# Mutating a minibinder against a Tox-ART-HYD1 domain-containing protein

The target is a Tox-ART-HYD1 domain-containing protein from Blattoidea, possibly just one domain of it: MVMLYHYTSSDGCFGIISEGFIRSSKDTTRDAMLGQGVYLTSPPPWTDGKKIVMNNWDGQSESVFLDKLDHINYFIAFDSRYLHFVRKASGPRDVWMVPYDIDLDKVPHSIHMRGSNVTVAESLGYL

The starting design is a 63-residue minibinder: MIRKARFIFKTMKQVDDFYDGVAGKIEVIAFAKLSYDREKKDIILDVFVDEDDVQTAVDVYNQ

Predicted starting complex, target first:
Amino acid sequence: MVMLYHYTSSDGCFGIISEGFIRSSKDTTRDAMLGQGVYLTSPPPWTDGKKIVMNNWDGQSESVFLDKLDHINYFIAFDSRYLHFVRKASGPRDVWMVPYDIDLDKVPHSIHMRGSNVTVAESLGYL
Amino acid sequence: MIRKARFIFKTMKQVDDFYDGVAGKIEVIAFAKLSYDREKKDIILDVFVDEDDVQTAVDVYNQ
């Protein structure tokens, strides 16, 4: 069992919670590793934000990393046991994927805020 | 003692502003959970904070 996270922006989070789905990625540039699907990662929300951004985006400059910090302010947490057909990419980055849109009405999950100073309390039992 | 305080918002900007407002006043070590009521179109934020910090969160929400 592995906890997996979908990190997103404020606008992305709203789209997800209002629709009730995490839609599979249509942009294949970043996502070509495992094909089209919903991408997830295992670094937990208390991980340094730069490390999460570097893992999720192949940025080459500080300005790219700073631009992406707003893209990890929110996350959806999953227990991988309830994500059918989840696959992990080989290689140094922690990249996981399911080959379908995640229906939040059917898959156990929780939705949370993240900030640079927030310690999310999985160790305290809230995740 | 950690207490749950529930706040209701209409936009994610309001949620972001609330979070920024508490970030310098409460160590948000205790946790925040989001949900959405599709019928009422309410964004629901459950904030888990120390009992002594509940009024601070309420004050930020009401400003």

The target's site combines a helix (S10, C13, F14, I17, S18), strands (Y74, I111, H112, M113) and nearby loops. The binder faces it with its first helix, its second and third strands, and adjoining loops. All structures and outcomes here are computed, and none has been tested by experiment.

Each trial mutates the current lead, initially the starting design, and is compared with it. Mutations carry forward only when predicted binding improves.

## Trial 1: D16E + V28E

D16E + V28E — predicted call: no difference. On the binder's first helix, the longer E16 keeps aspartate's hydrogen bonds to target S10 and Y74. Loop position 28 makes no steady contact before or after.

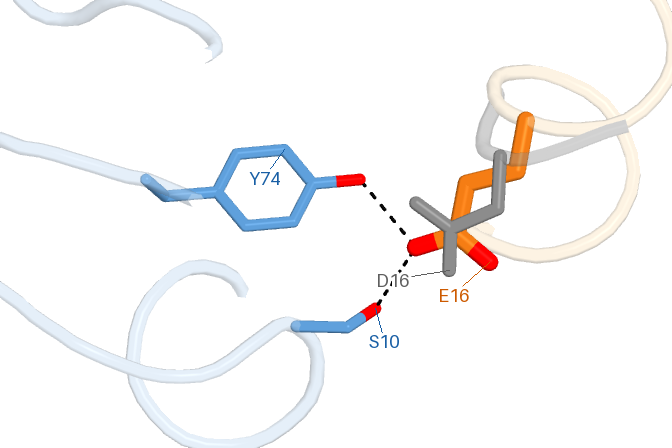
D16E beside target S10 and Y74, with the old side chain gray, the new one orange and target residues blue. In every panel, a dashed line is a polar contact in that particular model; the text counts only contacts that most of the models share.

## Trial 2: L45T

For L45T, the model expects binding to hold. L45, on the third strand, packs against target M113, whereas the smaller threonine has no steady partner. That contact appears dispensable.

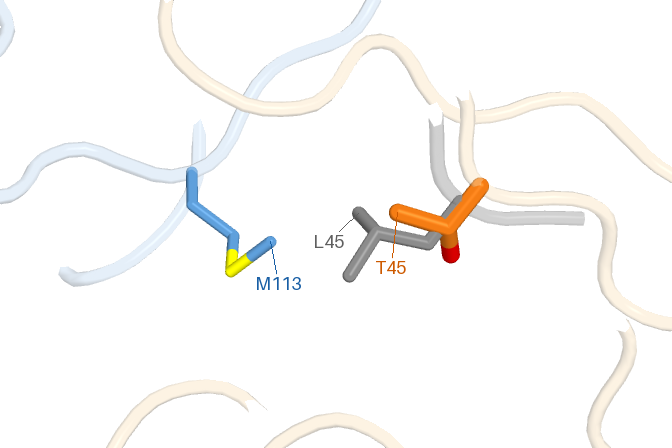
L45T with target M113.

## Trial 3: D16E + L34E

For binding to the target, D16E + L34E is predicted to be very harmful, and no reliable pose emerges. In the lead, second-strand L34 packs against target Y74 and I111 and forms a backbone hydrogen bond with I111. Since trial 1 tolerates E16, suspicion falls on placing a charge in this hydrophobic spot.

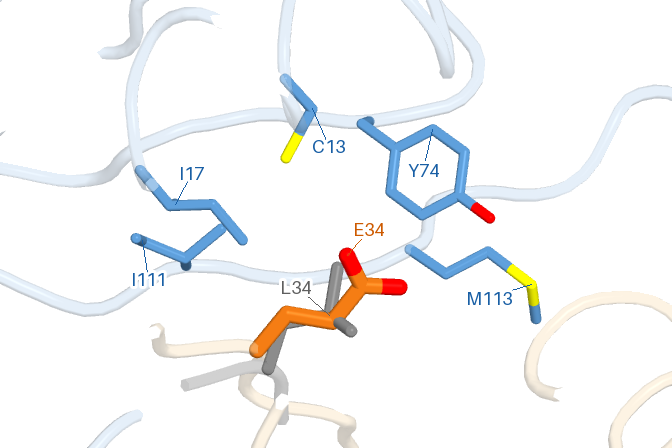
L34E with target C13, I17, Y74, I111 and M113.

## Trial 4: D16W + R38N

D16W + R38N — predicted call: much worse. Tryptophan replaces the carboxylate that bonds to target S10 and Y74, while asparagine removes the charge behind a loop salt bridge to target D105. The complex cannot be modelled confidently, and either change could be responsible.

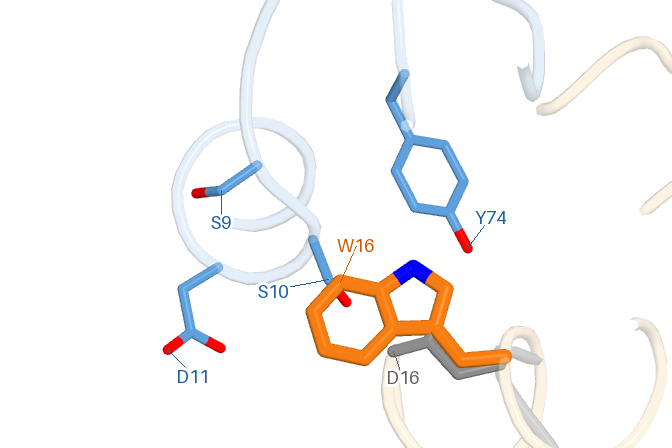
D16W, laid onto the earlier design's pose, with target S9, S10, D11 and Y74.

## Trial 5: M12F + D16E

For M12F + D16E, the model expects binding to fall. On the first helix, M12 lies against target C13, F14 and Y74. Phenylalanine also reaches target S10 and I17, but E16 lacks the hydrogen bond to S10, and binder A32 loses its contacts with target M113. The rigid ring may nudge its neighbors out of place.

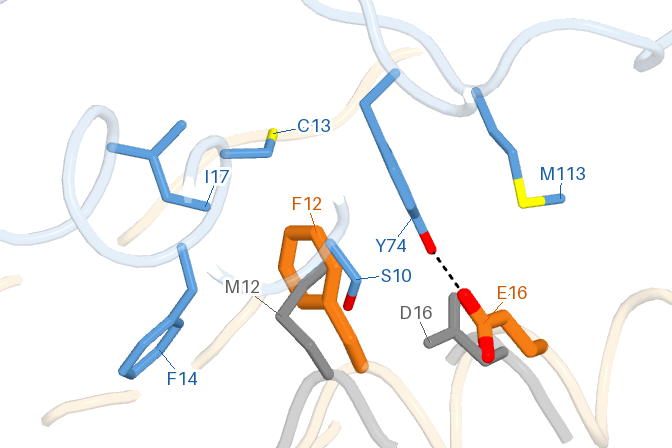
M12F + D16E with target S10, C13, F14, I17, Y74 and M113.

## Trial 6: L34N

For binding to the target, L34N is predicted to be severely damaging, leaving no trustworthy pose. Asparagine is close to leucine in size but polar, so the packing against target Y74 and I111 probably requires a hydrophobic side chain.

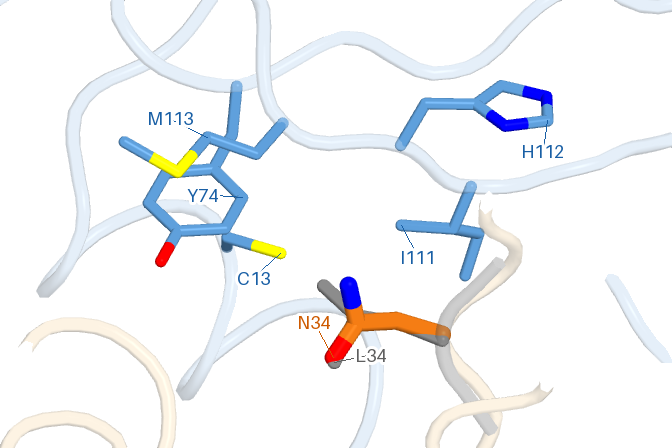
L34N with target C13, Y74, I111, H112 and M113.

## Trial 7: F31L + L34Q

F31L + L34Q — predicted call: much worse. Leucine replaces a loop ring that rests on target H112, V120, Y126 and L127, and position 34 again turns polar. The model finds no convincing placement. Trial 6 suggests that L34Q could suffice, so the effect of F31L remains unknown.

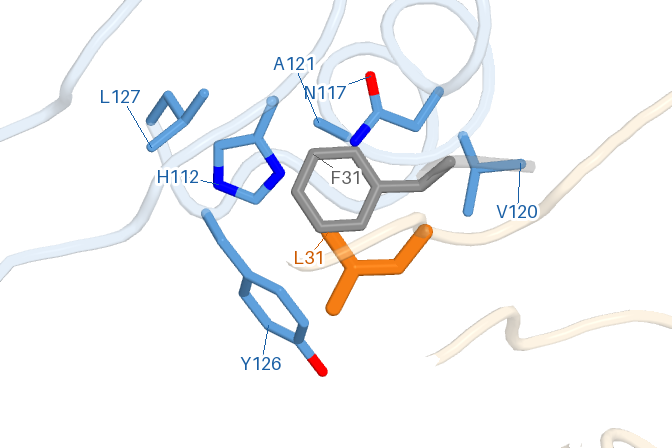
F31L with target H112, N117, V120, A121, Y126 and L127.

## Trial 8: I26V + F31Y

For I26V + F31Y, the model expects binding to hold. Loop position 26 has no steady contact either way. Y31 keeps target L127 but trades phenylalanine's other partners for P45, R114 and A121, hydrogen bonding to the P45 backbone. The exchange seems roughly even.

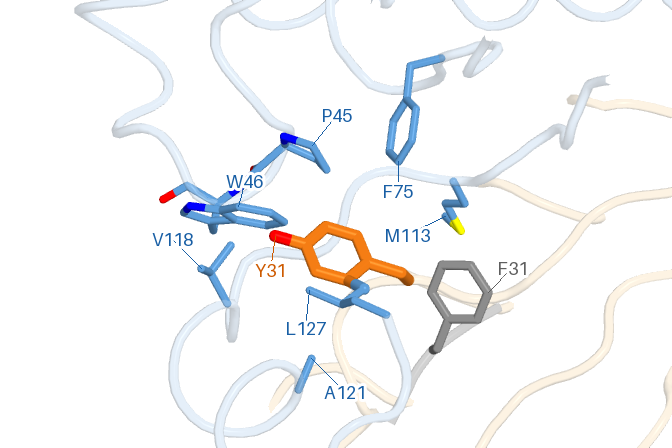
F31Y with target P45, W46, F75, M113, V118, A121 and L127.

## Trial 9: K33G + R38Y

For binding to the target, K33G + R38Y is predicted to be very harmful, and the pose becomes uncertain. Glycine removes the side chain lying against target H112 and may loosen the second strand. Tyrosine cannot replace the salt bridge to target D105. The two effects cannot be separated.

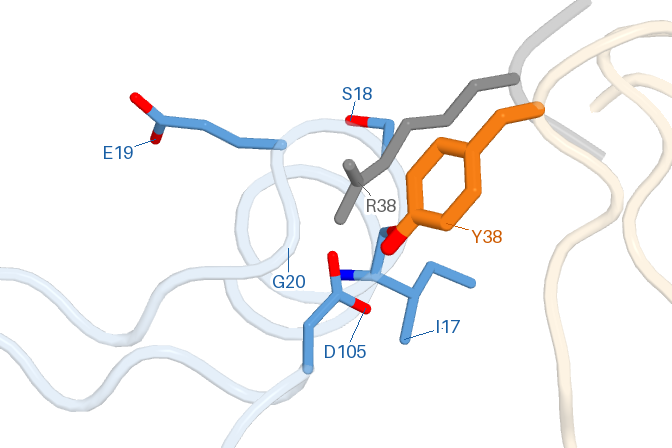
R38Y with target I17, S18, E19, G20 and D105.

## Trial 10: V28D

V28D — predicted call: no difference. Valine has no steady contact, and aspartate only grazes target N117. This loop position probably stays exposed enough to accept a charge.

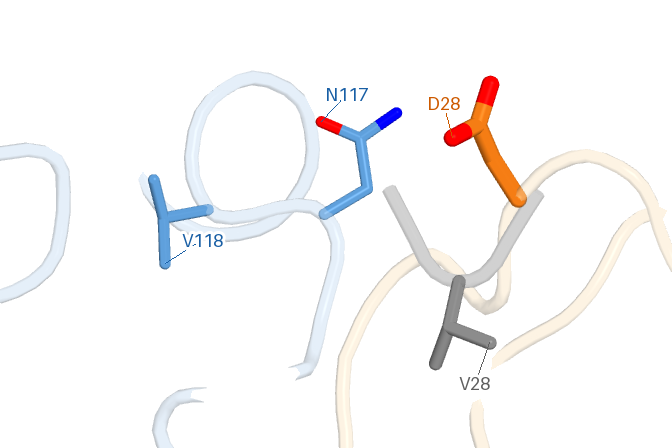
V28D with target N117 and V118.

## Trial 11: Y36M

For Y36M, the model expects binding to fall. Both side chains reach from the second strand to target F14, I17 and S18, although binder V15 and A32 stop packing against target M113. A flat aromatic ring may cover the target helix better than a flexible chain does.

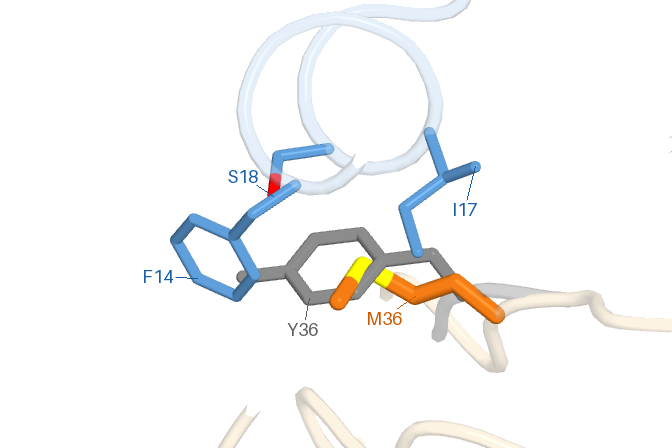
Y36M with target F14, I17 and S18.

## Trial 12: I29L + L45V

For binding to the target, I29L + L45V is predicted to be beneficial, and it becomes the current lead. Loop position 29 makes no steady contact in either form. V45 gives up leucine's contact with target M113, while binder L34 gains target H112. The neutral L45T shows those same changes, so they do not explain the gain, and neither mutation can be credited alone.

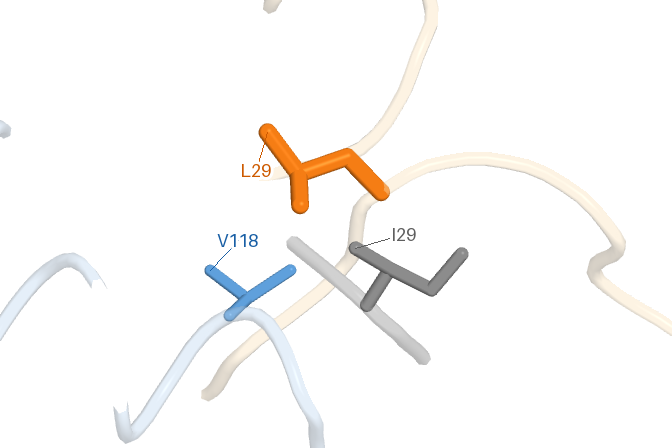
I29L with target V118, the old binder laid onto the new pose.

## Trial 13: Y19A + F31Y

Y19A + F31Y — predicted call: no difference. On the first helix, alanine still touches target M113, as tyrosine does. F31 rests on target V118 and L127 in this lead. Y31 adds target P45, F75, H112 and R114, among others, and a hydrogen bond to the W46 backbone, yet the pair brings no net gain.

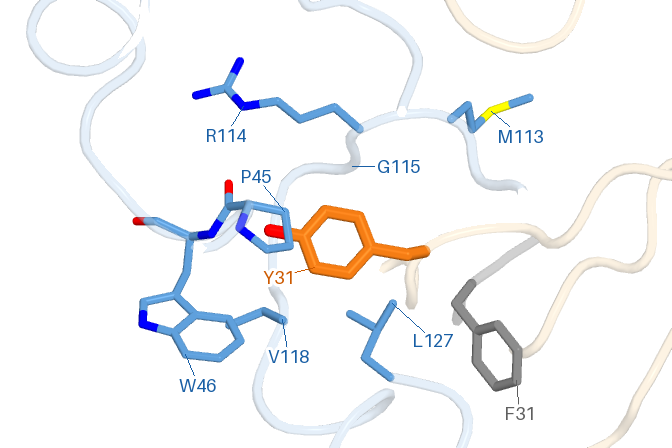
F31Y with target P45, W46, M113, R114, G115, V118 and L127.

## Trial 14: L34F

For L34F, the model expects binding to fall sharply. Phenylalanine keeps the packing against target Y74 and I111 and the backbone bond to I111, exchanging H112 for M113. These contacts hardly explain so large a loss. Together with the polar variants, the result suggests that this spot needs leucine's shape as well as its hydrophobicity.

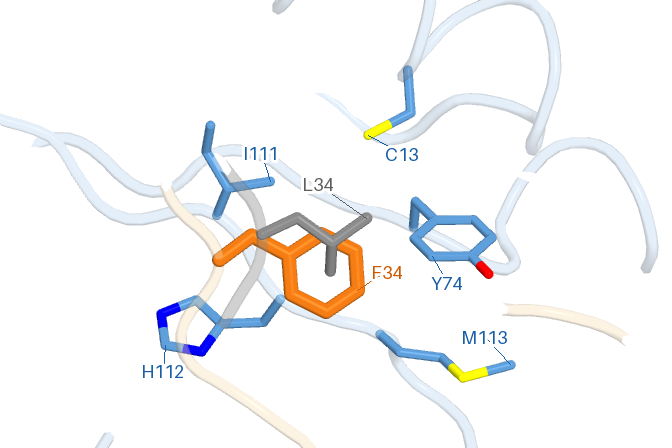
L34F with target C13, Y74, I111, H112 and M113.

## Trial 15: M12H + A30H

For binding to the target, M12H + A30H is predicted to be strongly detrimental. H12 hydrogen bonds to target S10 and still touches F14, but loses methionine's packing against C13 and Y74. In the loop, H30 loses alanine's faint contact with target S116 and V118. The lost packing at position 12 is the likelier cause.

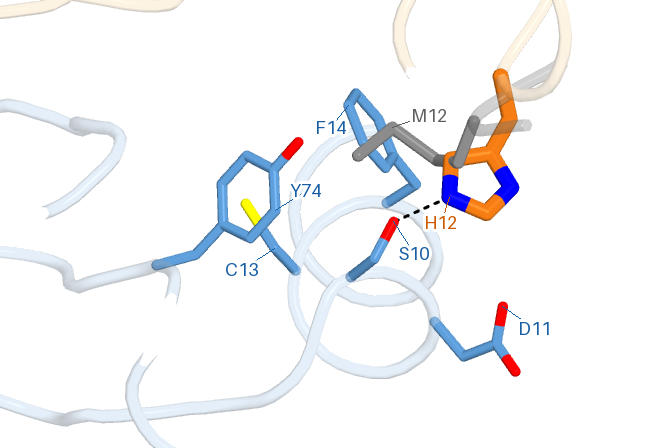
M12H with target S10, D11, C13, F14 and Y74.

## Trial 16: F31H + K33L

F31H + K33L — predicted call: worse. Histidine leaves target V118 and L127 and only brushes H112 and M113. L33 gives up lysine's packing against target H112, and binder A32 loses its hydrogen bond to that residue. The whole segment appears to sit more loosely.

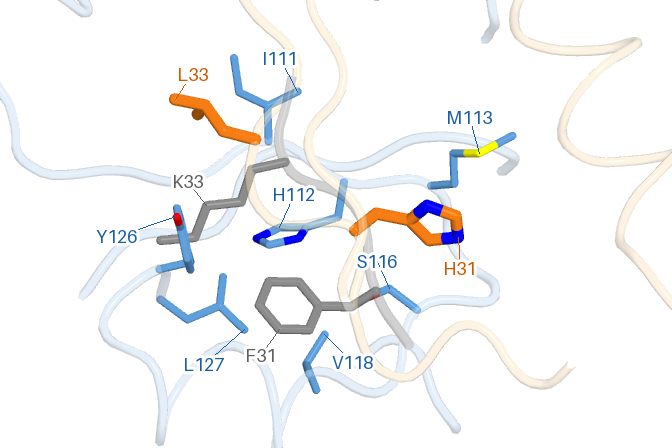
F31H + K33L with target I111, H112, M113, S116, V118, Y126 and L127.

## Trial 17: D16E

For D16E, the model expects binding to fall. The hydrogen bonds to target S10 and Y74 persist, so the contacts offer no explanation. Trial 1 tolerates this mutation alongside V28E in the earlier lead, which suggests that its cost depends on context.

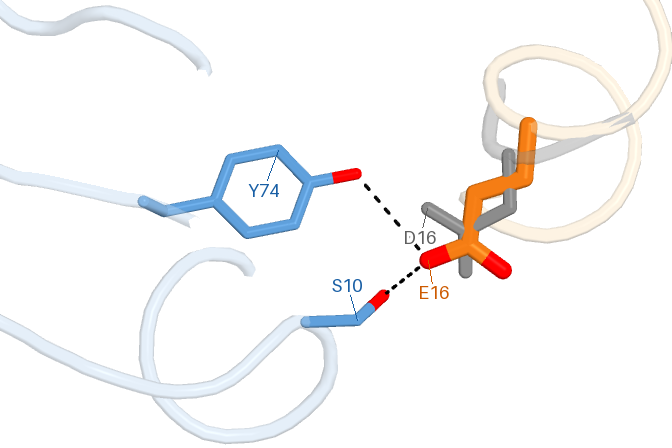
D16E with target S10 and Y74.

## Trial 18: A30W + Y36Q

For binding to the target, A30W + Y36Q is predicted to be very harmful. W30 packs against target G115 and N117, where alanine only skims the same loop. Q36 keeps target I17 and hydrogen bonds to the S18 backbone, but loses F14. This fits a need for a ring at position 36, though W30 may share the blame.

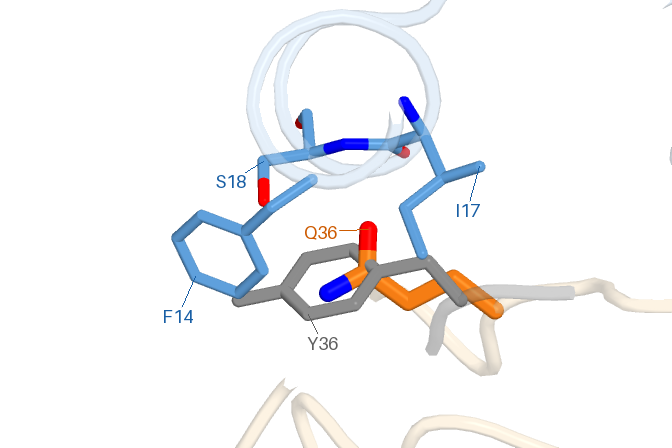
Y36Q with target F14, I17 and S18.

## Trial 19: A32P

A32P — predicted call: much better. In the loop before the second strand, proline keeps alanine's backbone hydrogen bond to target H112. It also packs against target M113 and forms a backbone-to-backbone bond with it, contacts present at the start but absent from the current lead. Binder F31 gains target V120. Proline restricts backbone rotation and may hold this loop in a shape that fits the target strand. The mutation is kept.

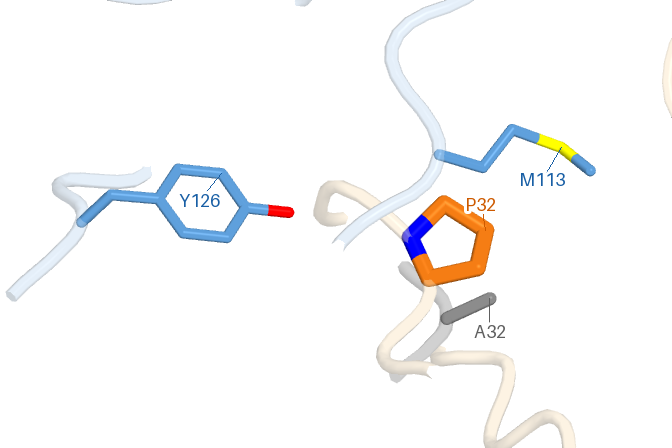
A32P with target M113 and Y126.

## The final design

The best design carries I29L + A32P + L45V. It has a confidently modelled interface and is predicted to bind far better than the starting design.

Its sequence is: MIRKARFIFKTMKQVDDFYDGVAGKIEVLAFPKLSYDREKKDIIVDVFVDEDDVQTAVDVYNQ

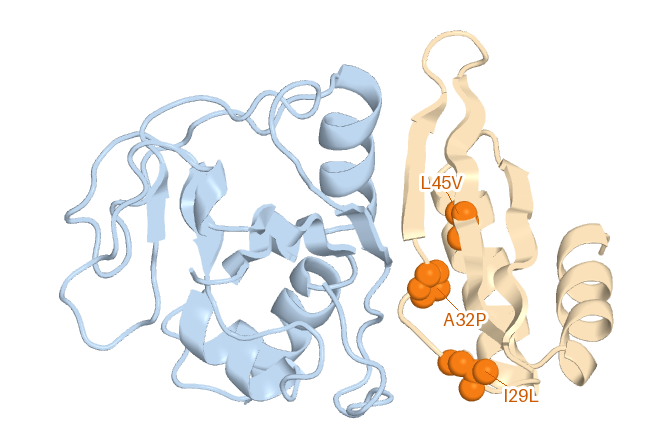
The final complex, with the target pale blue, the binder pale orange and the side chains that differ from the start as orange spheres.

## What this target wants from a binder

The predictions favor a binder that lies along target I111 to M113, with proline at position 32 and leucine at 34 making the backbone hydrogen bonds. Position 34 appears especially demanding, since every variant with a polar, charged or aromatic replacement fares much worse.

Next to them, the model favors phenylalanine or tyrosine at 31. In the final design, F31 nestles among target P45, W46, F75, V120 and Y126, and K33 lies against target H112. On the target helix, methionine at 12 and tyrosine at 36 are preferred, with binder I43 also touching target F14. The short carboxylate of D16 suits target S10 and Y74. R38 pairs with target D105 and seems worth keeping, though it is never changed alone.

Binder positions 19, 26, 28 and 45 appear more forgiving. The changes to avoid are those that disturb L34, remove the ring at 36 or, less certainly, put a ring at 12. Extra contacts alone do not reliably improve predicted binding.